Redesigning a minibinder against a NucA/NucB nuclease domain

The target, a NucA/NucB deoxyribonuclease domain-containing protein from Actinoplanes, has this sequence: MECVIPDYEPPWDVNATNRPTFIRHMQSAEASGLRGFYPGGTPLTRLTDAGLRDQNGNTACPDRVNWPRPPGHSCDEYPFRSTHQGAFTGGGSGRTFDWCQITALPTGITGPNGYSSCMILAGENSSAGGLLNSFYINNRVIENDAFYTWVE

The starting design, a 94-residue helical minibinder, reads: DKELREHFNKLLDIAEALEKISSPEEIKDELQAALMSISLIAIIYYLKFNFSEEERETIRSFKRKILQYYKEEDFKSARKTLKELIKFLKKILQ

Structure prediction before any mutation:
Amino acid sequence: MECVIPDYEPPWDVNATNRPTFIRHMQSAEASGLRGFYPGGTPLTRLTDAGLRDQNGNTACPDRVNWPRPPGHSCDEYPFRSTHQGAFTGGGSGRTFDWCQITALPTGITGPNGYSSCMILAGENSSAGGLLNSFYINNRVIENDAFYTWVE
Amino acid sequence: DKELREHFNKLLDIAEALEKISSPEEIKDELQAALMSISLIAIIYYLKFNFSEEERETIRSFKRKILQYYKEEDFKSARKTLKELIKFLKKILQ
């Protein structure tokens, strides 16, 4: 097995047709310096621990009492909670973008450290989450496996 | 659209830089930056304008070609393809 590099998996190939606000957030976050952009960027690494994933999600997207969601929207995070680069396990400060409807986070932040939060359409957020889980299963992305994102 | 113009201008700057550099590492960095700018232009345009499926597919086709040439280190073809994409974008971005 020493001739096989398990981390050469294809990127997560996601299209924008049914989830354009999710894609806009992800690409804005990557363009601001956060990891994952294919090709040539620094990859994300899979995090499987359920408790740490919950901490990632709760850090980037506090509950509705603290952060009311706009109608039809949910809070999205990048890097994904299911990665070591998520808001809690990856550390650093939060950022957002002008169109993301979050006043509690600064805009204009760049650099590789931290995370991004954005209010996006709830159906798109759920759809993208399902696709990401399918990518992990279909490509056997296990704990600490590296992967990238690519938008078709 | 101020945001689209900013990203398009960044893409023009990248194309100009690519004319001047010869280091494979620098060329790859610029092509990566170009792919990021193309991706943002595409999604912002999709969200803000009711563009045709044909226009979407054309941009996707350019992205796939540039990515392939990046991976092959066929920088001559990558530069040529980027210039063709810029012509297309000038047409549709008004």
């Amino acid at each position: 097995m020493e001739c096989v590099i398990p981390d050469y998996e294809p990127p997560w190939d996601v299209n924008a047709t049914n989830r354009p606000t999710f894609i806009r957030h992800m690409q804005s976050a990557e363009a601001s310096g956060l990891r994952g952009f294919y090709p040539g960027g620094t990859p994300l690494t899979r995090l499987t621990d359920a408790g740490l994933r919950d901490q990632n999600g709760n850090t980037a997207c506090p509950d509705r009492v603290n952060w009311p969601r706009p109608p039809g929207h949910s809070c999205d995070e990048y890097p994904f909670r299911s990665t070591h680069q998520g808001a809690f396990t990856g550390g650093g400060s939060g950022r957002t973008f002008d169109w993301c409807q979050i006043t509690a986070l600064p805009t204009g932040i760049t650099g590789p450290n931290g995370y991004s939060s954005c209010m996006i359409l709830a159906g798109e957020n759920s759809s993208a989450g399902g696709l990401l889980n399918s990518f992990y299963i279909n490509n056997r992305v296990i704990e600490n496996d590296a992967f990238y994102t690519w938008v078709e | 659209d101020k945001e689209l113009r900013e990203h398009f201008n960044k893409l023009l700057d990248i194309a100009e830089a690519l004319e001047k550099i010869s280091s494979p590492e620098e060329i790859k960095d610029e092509l990566q930056a170009a792919l990021m700018s193309i991706s943002l232009i595409a999604i912002i345009y999709y969200l803000k304008f009711n563009f045709s499926e044909e226009e979407r597919e054309t941009i996707r086709s350019f992205k796939r070609k540039i990515l392939q040439y990046y991976k092959e280190e066929d920088f001559k073809s990558a530069r040529k393809t980027l210039k063709e994409l810029i012509k297309f974008l000038k047409k549709i971005l008004q």

The site centres on a target helix carrying Pro20, Ile23, Arg24, Gln27, Ser28, Glu30 and Ala31. Nearby lie a loop with Phe37, Tyr38, Pro39 and Gly40, a strand from Trp150 to Glu152, and another loop with Asp98 and Trp99. The binder's second helix lies along the target helix and Phe37, while its third covers Pro39 and the strand. All structures and binding effects here are predicted by computation, not measured.

Each mutant is compared with the parent, the best design up to that point. Changes are always in the binder, and the residues they touch are the target's.

1. What does D13E/M36R/F62Y do, given that Met36 rests on Glu30, Ala31 and Phe37, while Asp13 and Phe62 have no lasting contact? The mutant is predicted to bind more tightly and becomes the parent. Arg36 keeps Ala31 and Phe37, and the other new residues stay off the target. The binder's N-terminus gains salt bridges, Asp1 to Arg24 and Lys2 to Asp98, and its Glu3 hydrogen-bonds to Ser28. Binder Lys48 no longer sits near the like-charged Arg24, though Gln32 loses Phe37 and Pro39. Better charge pairing may explain the gain, but no single change can be credited.

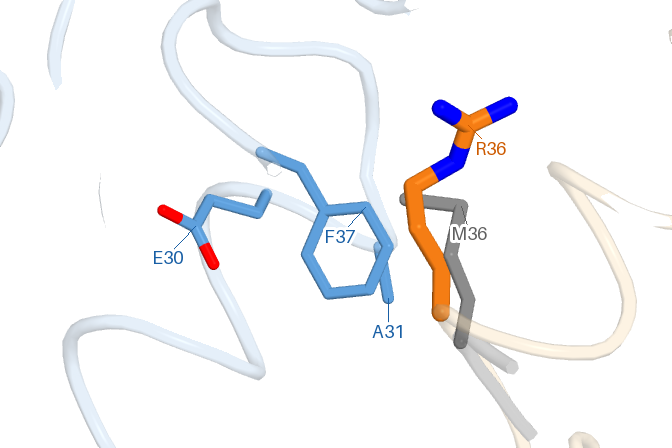
M36R is shown with Glu30, Ala31 and Phe37, the old side chain in gray, the new one in orange and target residues in blue. Each close-up shows one of several predicted models, with close polar atoms joined by dashes; a bond that most other predictions lack is treated as absent in the text.

2. In the parent, Arg36 touches Ala31 and Phe37, Leu47 touches Pro20 and Arg24, and Leu67 touches Tyr38, Pro39 and Trp150. How does R36L/L47P/L67N fare? The modelled interaction gets much weaker. Leu36 adds Glu30, but Pro47 leaves the target, Asn67 loses Tyr38, and the new N-terminal contacts vanish. Proline probably disturbs the helix, and polar asparagine is a poor match for an aromatic patch.

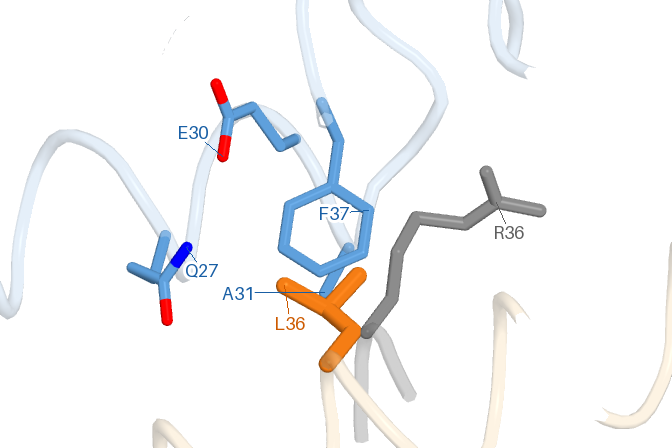
R36L is shown near target Gln27, Glu30, Ala31 and Phe37.

3. What about L35H/I43L/R60K, where Leu35 lies on Phe37 and Pro39, Ile43 on Pro20, Ile23 and Arg24, and Arg60 on Glu152? This is expected to be a far weaker binder. No reliable complex is predicted, so there are no new contacts to read. Histidine brings polarity to a nonpolar patch, and leucine branches differently from isoleucine; either might spoil a close fit.

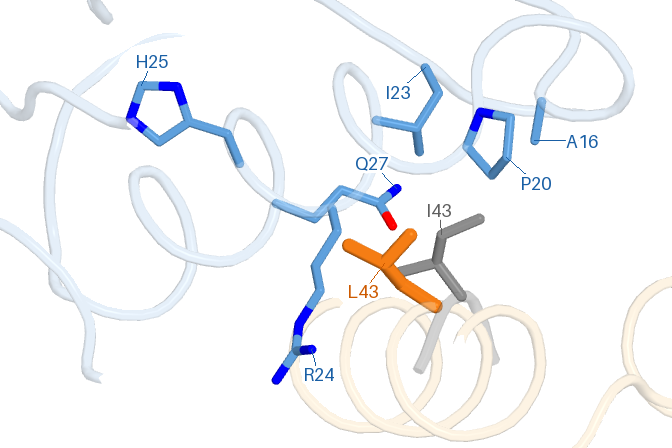
I43L, overlaid on the parent's pose, is shown with target Pro20, Ile23, Arg24 and Gln27.

4. Arg36 and Ser39 both meet Phe37, and Ile44 leans on Arg24. What follows from R36V/S39Y/I44K? The changes are predicted to be strongly deleterious, leaving the binder's placement uncertain. Tyrosine may need more room than the serine site offers, and Lys44 would put a positive charge beside Arg24.

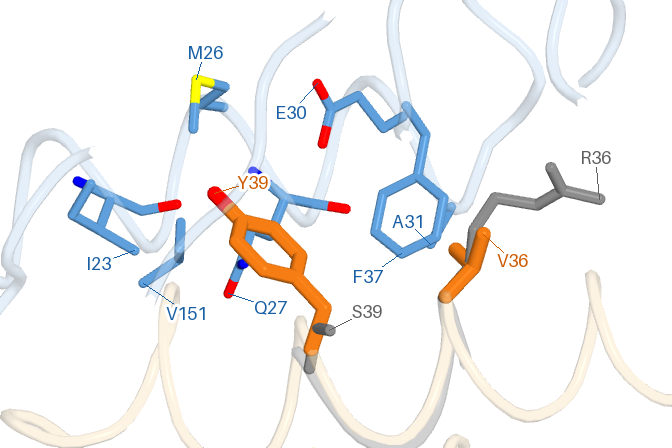
S39Y and R36V are placed on the parent's pose near target Gln27, Ala31 and Phe37.

5. Consider D1E/L40T/R56H. Asp1 pairs with Arg24, Leu40 covers Gln27 and Ser28, and Arg56 has no stable partner. Which way does it go? The mutant is predicted to bind much more weakly, with no convincing pose. Threonine is more polar than leucine and less suited to a helix, which may matter mid-interface, though the cause is unresolved.

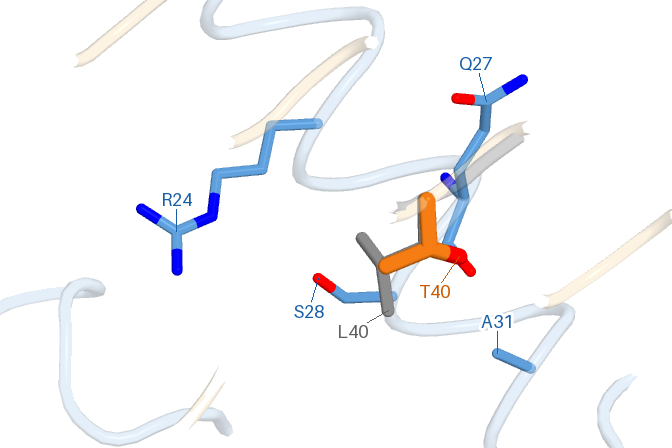
L40T is superposed on the parent's pose beside target Arg24, Gln27, Ser28 and Ala31.

6. What happens with L35Y/I44D/L47Y, which alters the leucine on Phe37 and Pro39, the isoleucine on Arg24, and the leucine on Pro20 and Arg24? The modelled interaction gets far weaker, and no dependable arrangement emerges. Aspartate could in principle pair with Arg24, but it gives up nonpolar surface and favors helices poorly. The tyrosines also add bulk.

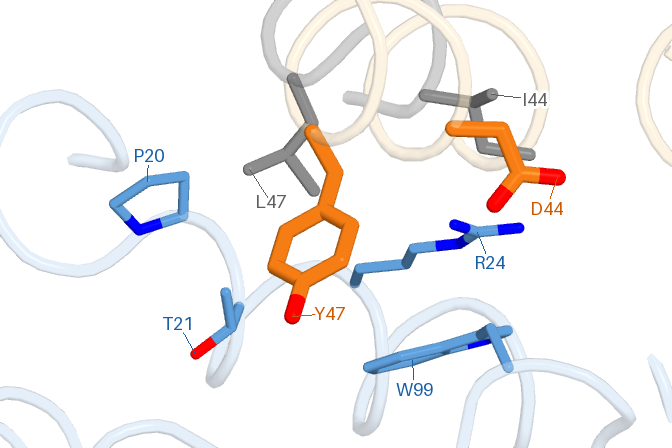
L47Y and I44D are laid onto the parent's pose with target Pro20, Thr21, Arg24 and Trp99.

7. Glu3 pairs with Arg24 and hydrogen-bonds to Ser28 and Trp99, Gln32 touches Gly40, and Ile43 sits on Pro20, Ile23 and Arg24. How does E3I/Q32M/I43V compare? A much weaker binder is expected, and its position cannot be assigned with confidence. Isoleucine cannot make the glutamate's polar bonds, and valine may underfill the space at 43.

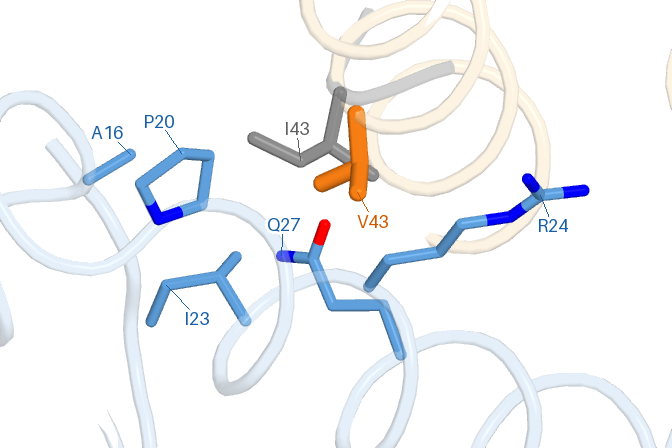
I43V, set on the parent's pose, appears with target Pro20, Ile23, Arg24 and Gln27.

8. And E30Q/L40V/R60K? The binder's own Glu30 has no persistent contact, Leu40 covers Gln27 and Ser28, and Arg60 lies against Glu152. The combination is predicted to be neutral, so the parent stays. Val40 keeps only Gln27 and Lys60 just grazes Glu152, while binder Arg36 gains a hydrogen bond to the backbone of target Glu30. Positions 40 and 60 seem to have some latitude, which shifts suspicion in mutant 3 toward L35H and I43L.

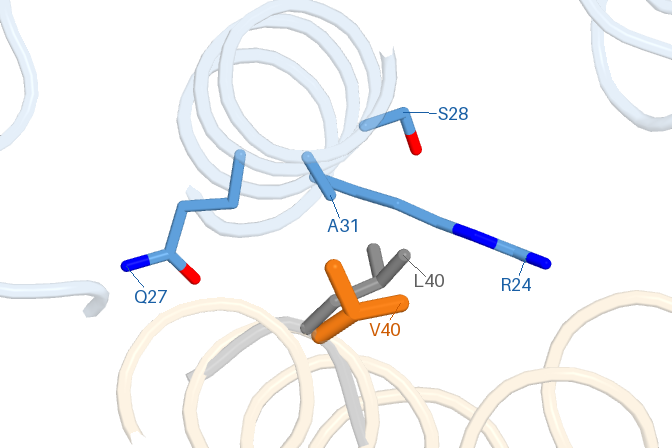
L40V is shown with target Arg24, Gln27, Ser28 and Ala31.

9. What comes of L35Y/R36K/L40Y, when Leu35 touches Phe37 and Pro39, Arg36 touches Ala31 and Phe37, and Leu40 touches Gln27 and Ser28? Predicted binding is much weaker, with no trustworthy pose. A rigid ring at 40 may crowd the target helix, and lysine keeps arginine's charge without its flat guanidinium group.

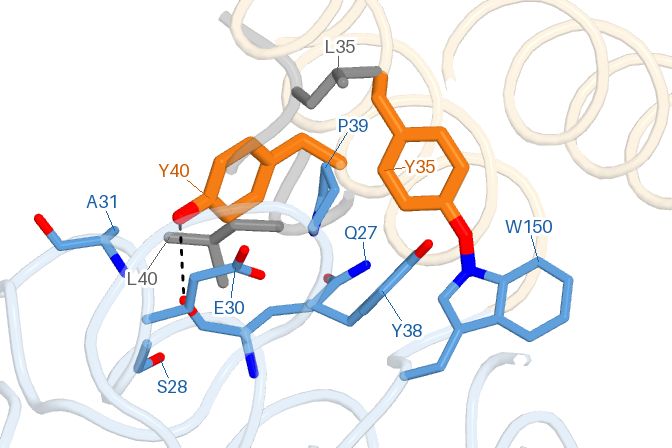
L40Y and L35Y are shown with target Gln27, Ser28, Tyr38, Pro39 and Trp150.

10. R36I/L40V/K48E replaces the arginine on Ala31 and Phe37, the leucine on Gln27 and Ser28, and a lysine with no steady partner. What is the result? It is predicted to be highly deleterious. Yet Ile36 keeps the same partners, Val40 holds Gln27, and Glu48 stays clear, although binder Ser39 loses Phe37. These small differences do not explain so large a drop. Since L40V was tolerated in mutant 8, R36I and K48E are the likelier causes.

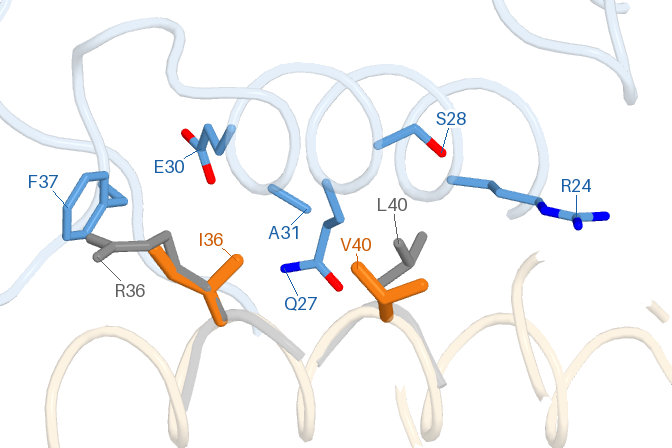
R36I and L40V are shown near target Gln27, Ser28, Ala31 and Phe37.

11. Gln32 touches Gly40, Ile44 rests on Arg24, and Lys71 only brushes Tyr38. Where does Q32I/I44Q/K71V lead? The modelled interaction gets much weaker. Ile32 adds Phe37 and Pro39, and Val71 still brushes Tyr38, but Gln44 hardly reaches Arg24 and the N-terminus loses its salt bridges and its bond to Ser28. Extra packing at one end apparently cannot offset disruption around Arg24.

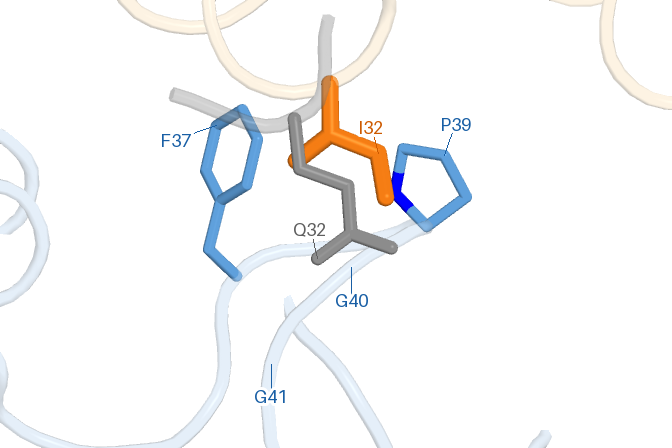
Q32I is shown against target Phe37, Pro39, Gly40 and Gly41.

12. How does the target receive E3A/Y46E/L67F? Glu3 bonds with Arg24, Ser28 and Trp99; Tyr46 lies on Pro20 and hydrogen-bonds to the Thr17 backbone; Leu67 meets Tyr38, Pro39 and Trp150. The mutant is expected to be a far weaker binder, and no reliable complex forms in the prediction. Lost polar bonds at 3, a lost ring at 46 and added bulk at 67 could all contribute.

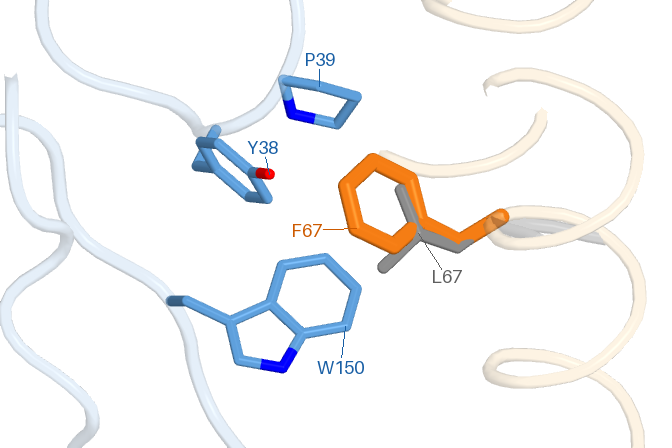
L67F is overlaid on the parent's pose among target Tyr38, Pro39 and Trp150.

13. What of Q32S/S39G/R60N, which changes the residues touching Gly40, Phe37 and Glu152, respectively? This mutant is expected to be a stronger binder and becomes the new parent. Ser32 hydrogen-bonds to the backbone of Pro39, Gly39 lightly touches Gln27, and Asn60 still lies against Glu152. Binder Arg56 gains a hydrogen bond to the Glu152 backbone. Smaller side chains may let the helices settle closer to the target, though the changes share the credit.

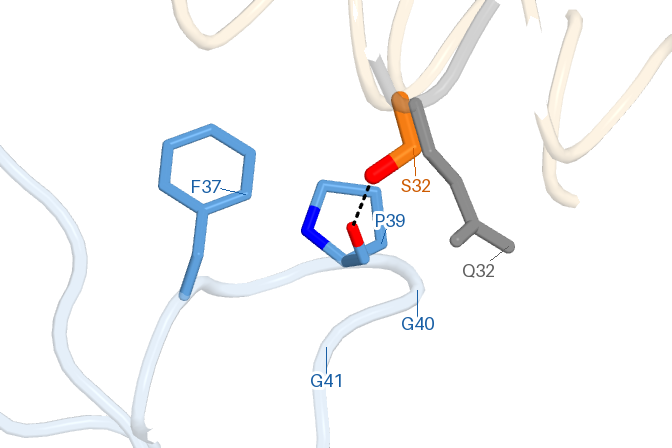
Q32S is shown beside target Phe37, Pro39, Gly40 and Gly41.

14. Lys2 pairs with Asp98, Leu40 covers Gln27 and Ser28, and Leu47 rests on Pro20 and Arg24. What does K2L/L40M/L47A do? Predicted binding is essentially unchanged, and the parent is kept. Met40 retains both partners, while Leu2 and Ala47 lose theirs. Binder Asp1 and Ile44 also release Arg24, and Glu3 releases Ser28. New hydrogen bonds, from Arg36 to the backbone of target Glu30 and from the Gly39 backbone to Gln27, may compensate. The lost contacts seem not to be essential here.

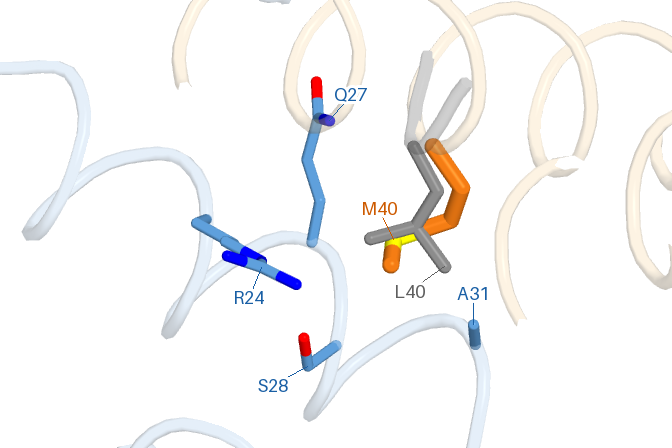
L40M is shown with target Arg24, Gln27, Ser28 and Ala31.

15. Now take L40E/L47A/K63L. Leu40 meets Gln27 and Ser28, Leu47 meets Pro20 and Arg24, and Lys63 lies on Trp150 while hydrogen-bonding to the Val151 backbone. How does it fare? It is predicted to bind far more weakly, without a credible pose. L47A was just tolerated, so the likelier problems are a partly buried charge at 40 and leucine's inability to make the side-chain hydrogen bond at 63.

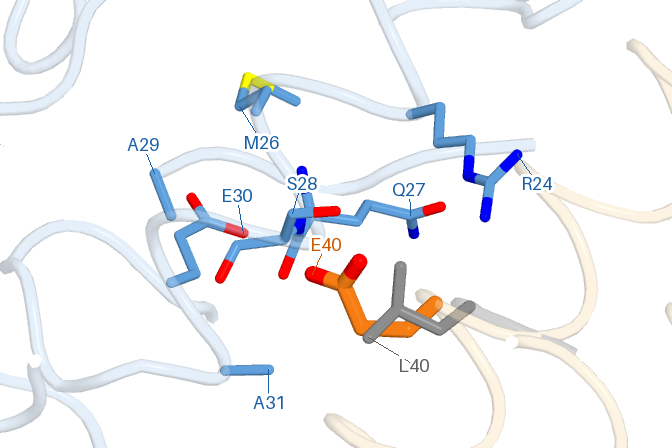
L40E is placed on the parent's pose near target Arg24, Gln27, Ser28 and Ala31.

16. What is the effect of K2R/E3D/L47F, where Lys2 pairs with Asp98, Glu3 bonds with Arg24, Ser28 and Trp99, and Leu47 touches Pro20 and Arg24? The modelled interaction gets weaker. Arg2 scarcely reaches Asp98, Asp3 keeps only its salt bridge, and binder Asp1 loses Arg24. Phe47 stays on Pro20 but trades Arg24 for Thr21. The charges are conserved, so side-chain length and shape probably matter.

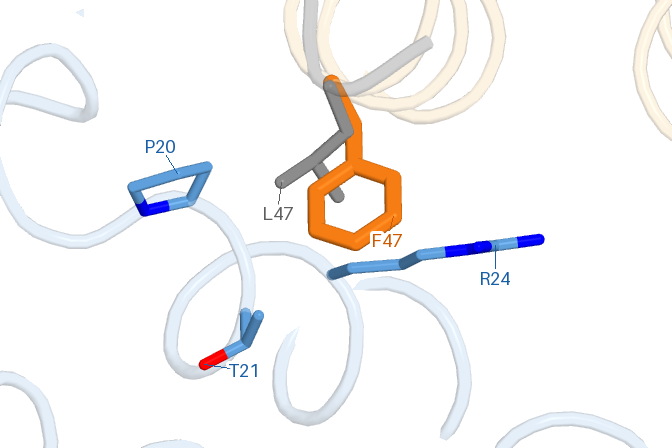
L47F is shown with target Pro20, Thr21 and Arg24.

17. Arg36 touches Phe37, Ile44 touches Arg24, and Lys63 engages Trp150 and the Val151 backbone. What happens under R36K/I44V/K63L? The set is predicted to be severely deleterious, with the docking left uncertain. R36K and K63L each appeared in an earlier mutant with much weaker predicted binding, and valine trims the side chain against Arg24. All are plausible causes.

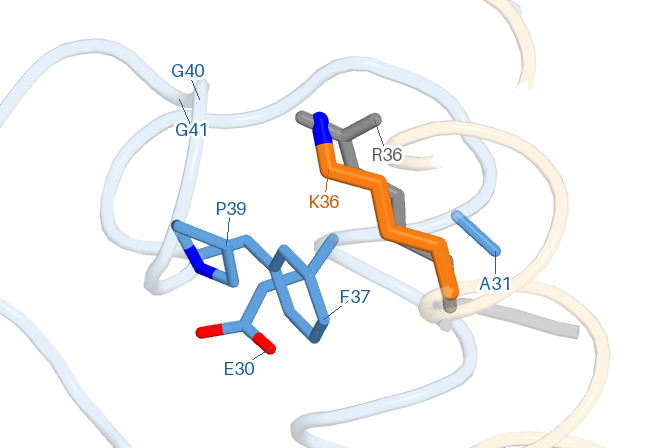
R36K is superposed on the parent's pose near target Glu30, Ala31, Phe37 and Pro39.

18. What does L35Y/L47A/K63R bring, given Leu35 on Phe37 and Pro39, Leu47 on Pro20 and Arg24, and Lys63 on Trp150 and the Val151 backbone? A weaker binder is expected. Tyr35 leaves Phe37, packs with Tyr38, Pro39 and Trp150, and hydrogen-bonds to Trp150. Arg63 keeps the Val151 bond but loses Trp150, and Ala47 is out of contact. Binder Arg36 gains target Glu30, but Tyr46 loses Pro20, and Arg56 and Arg64 lose their polar bonds to Glu152. The tyrosine may wedge in at its neighbours' expense.

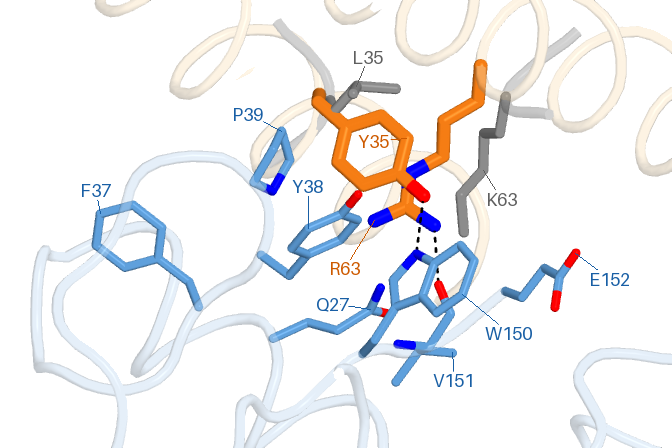
L35Y and K63R are shown with target Phe37, Tyr38, Pro39, Trp150, Val151 and Glu152.

The best design overall is mutant 13, which carries D13E/Q32S/M36R/S39G/R60N/F62Y. It has a confidently modelled interface and is predicted to bind more tightly than the starting design.

Its sequence is: DKELREHFNKLLEIAEALEKISSPEEIKDELSAALRSIGLIAIIYYLKFNFSEEERETINSYKRKILQYYKEEDFKSARKTLKELIKFLKKILQ

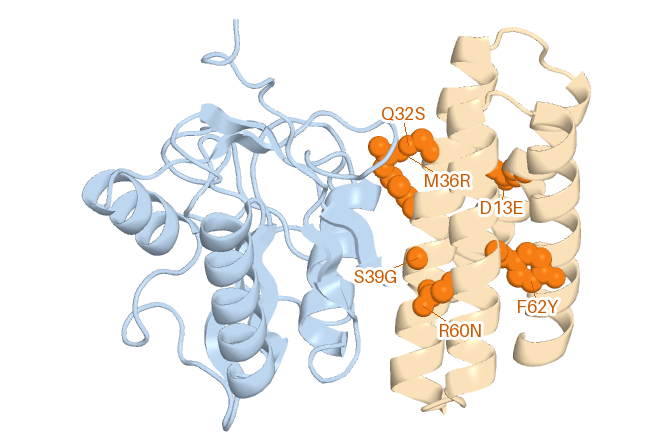
The final complex is shown with the target in pale blue, the binder in pale orange and side chains that differ from the start as orange spheres.

What, then, does this target want? Because the changes came in groups, each preference is an inference. The predictions favor an aliphatic core on the binder: Leu35 and Leu67 against the patch formed by Phe37, Tyr38, Pro39 and Trp150, and Ile43 and Ile44 on the target helix around Arg24. Every mutant that altered one of these is predicted to bind more weakly. Position 40 accepts leucine, methionine or valine, and 47 can shrink to alanine. Rings at 46 and 70 lie on target Pro20 and Pro39.

Around that core, the predictions favor arginine at 36, small residues at 32 and 39, a glutamate at 3 long enough to reach Arg24, Ser28 and Trp99, and a lysine at 63 that both lies on Trp150 and bonds to the Val151 backbone. Arg56, Asn60 and Arg64 complete the edge at target Glu152. The predictions argue against proline in the second helix, charged or polar residues at 40 and 44, and bulky rings at 35, 39, 40, 47 or 67.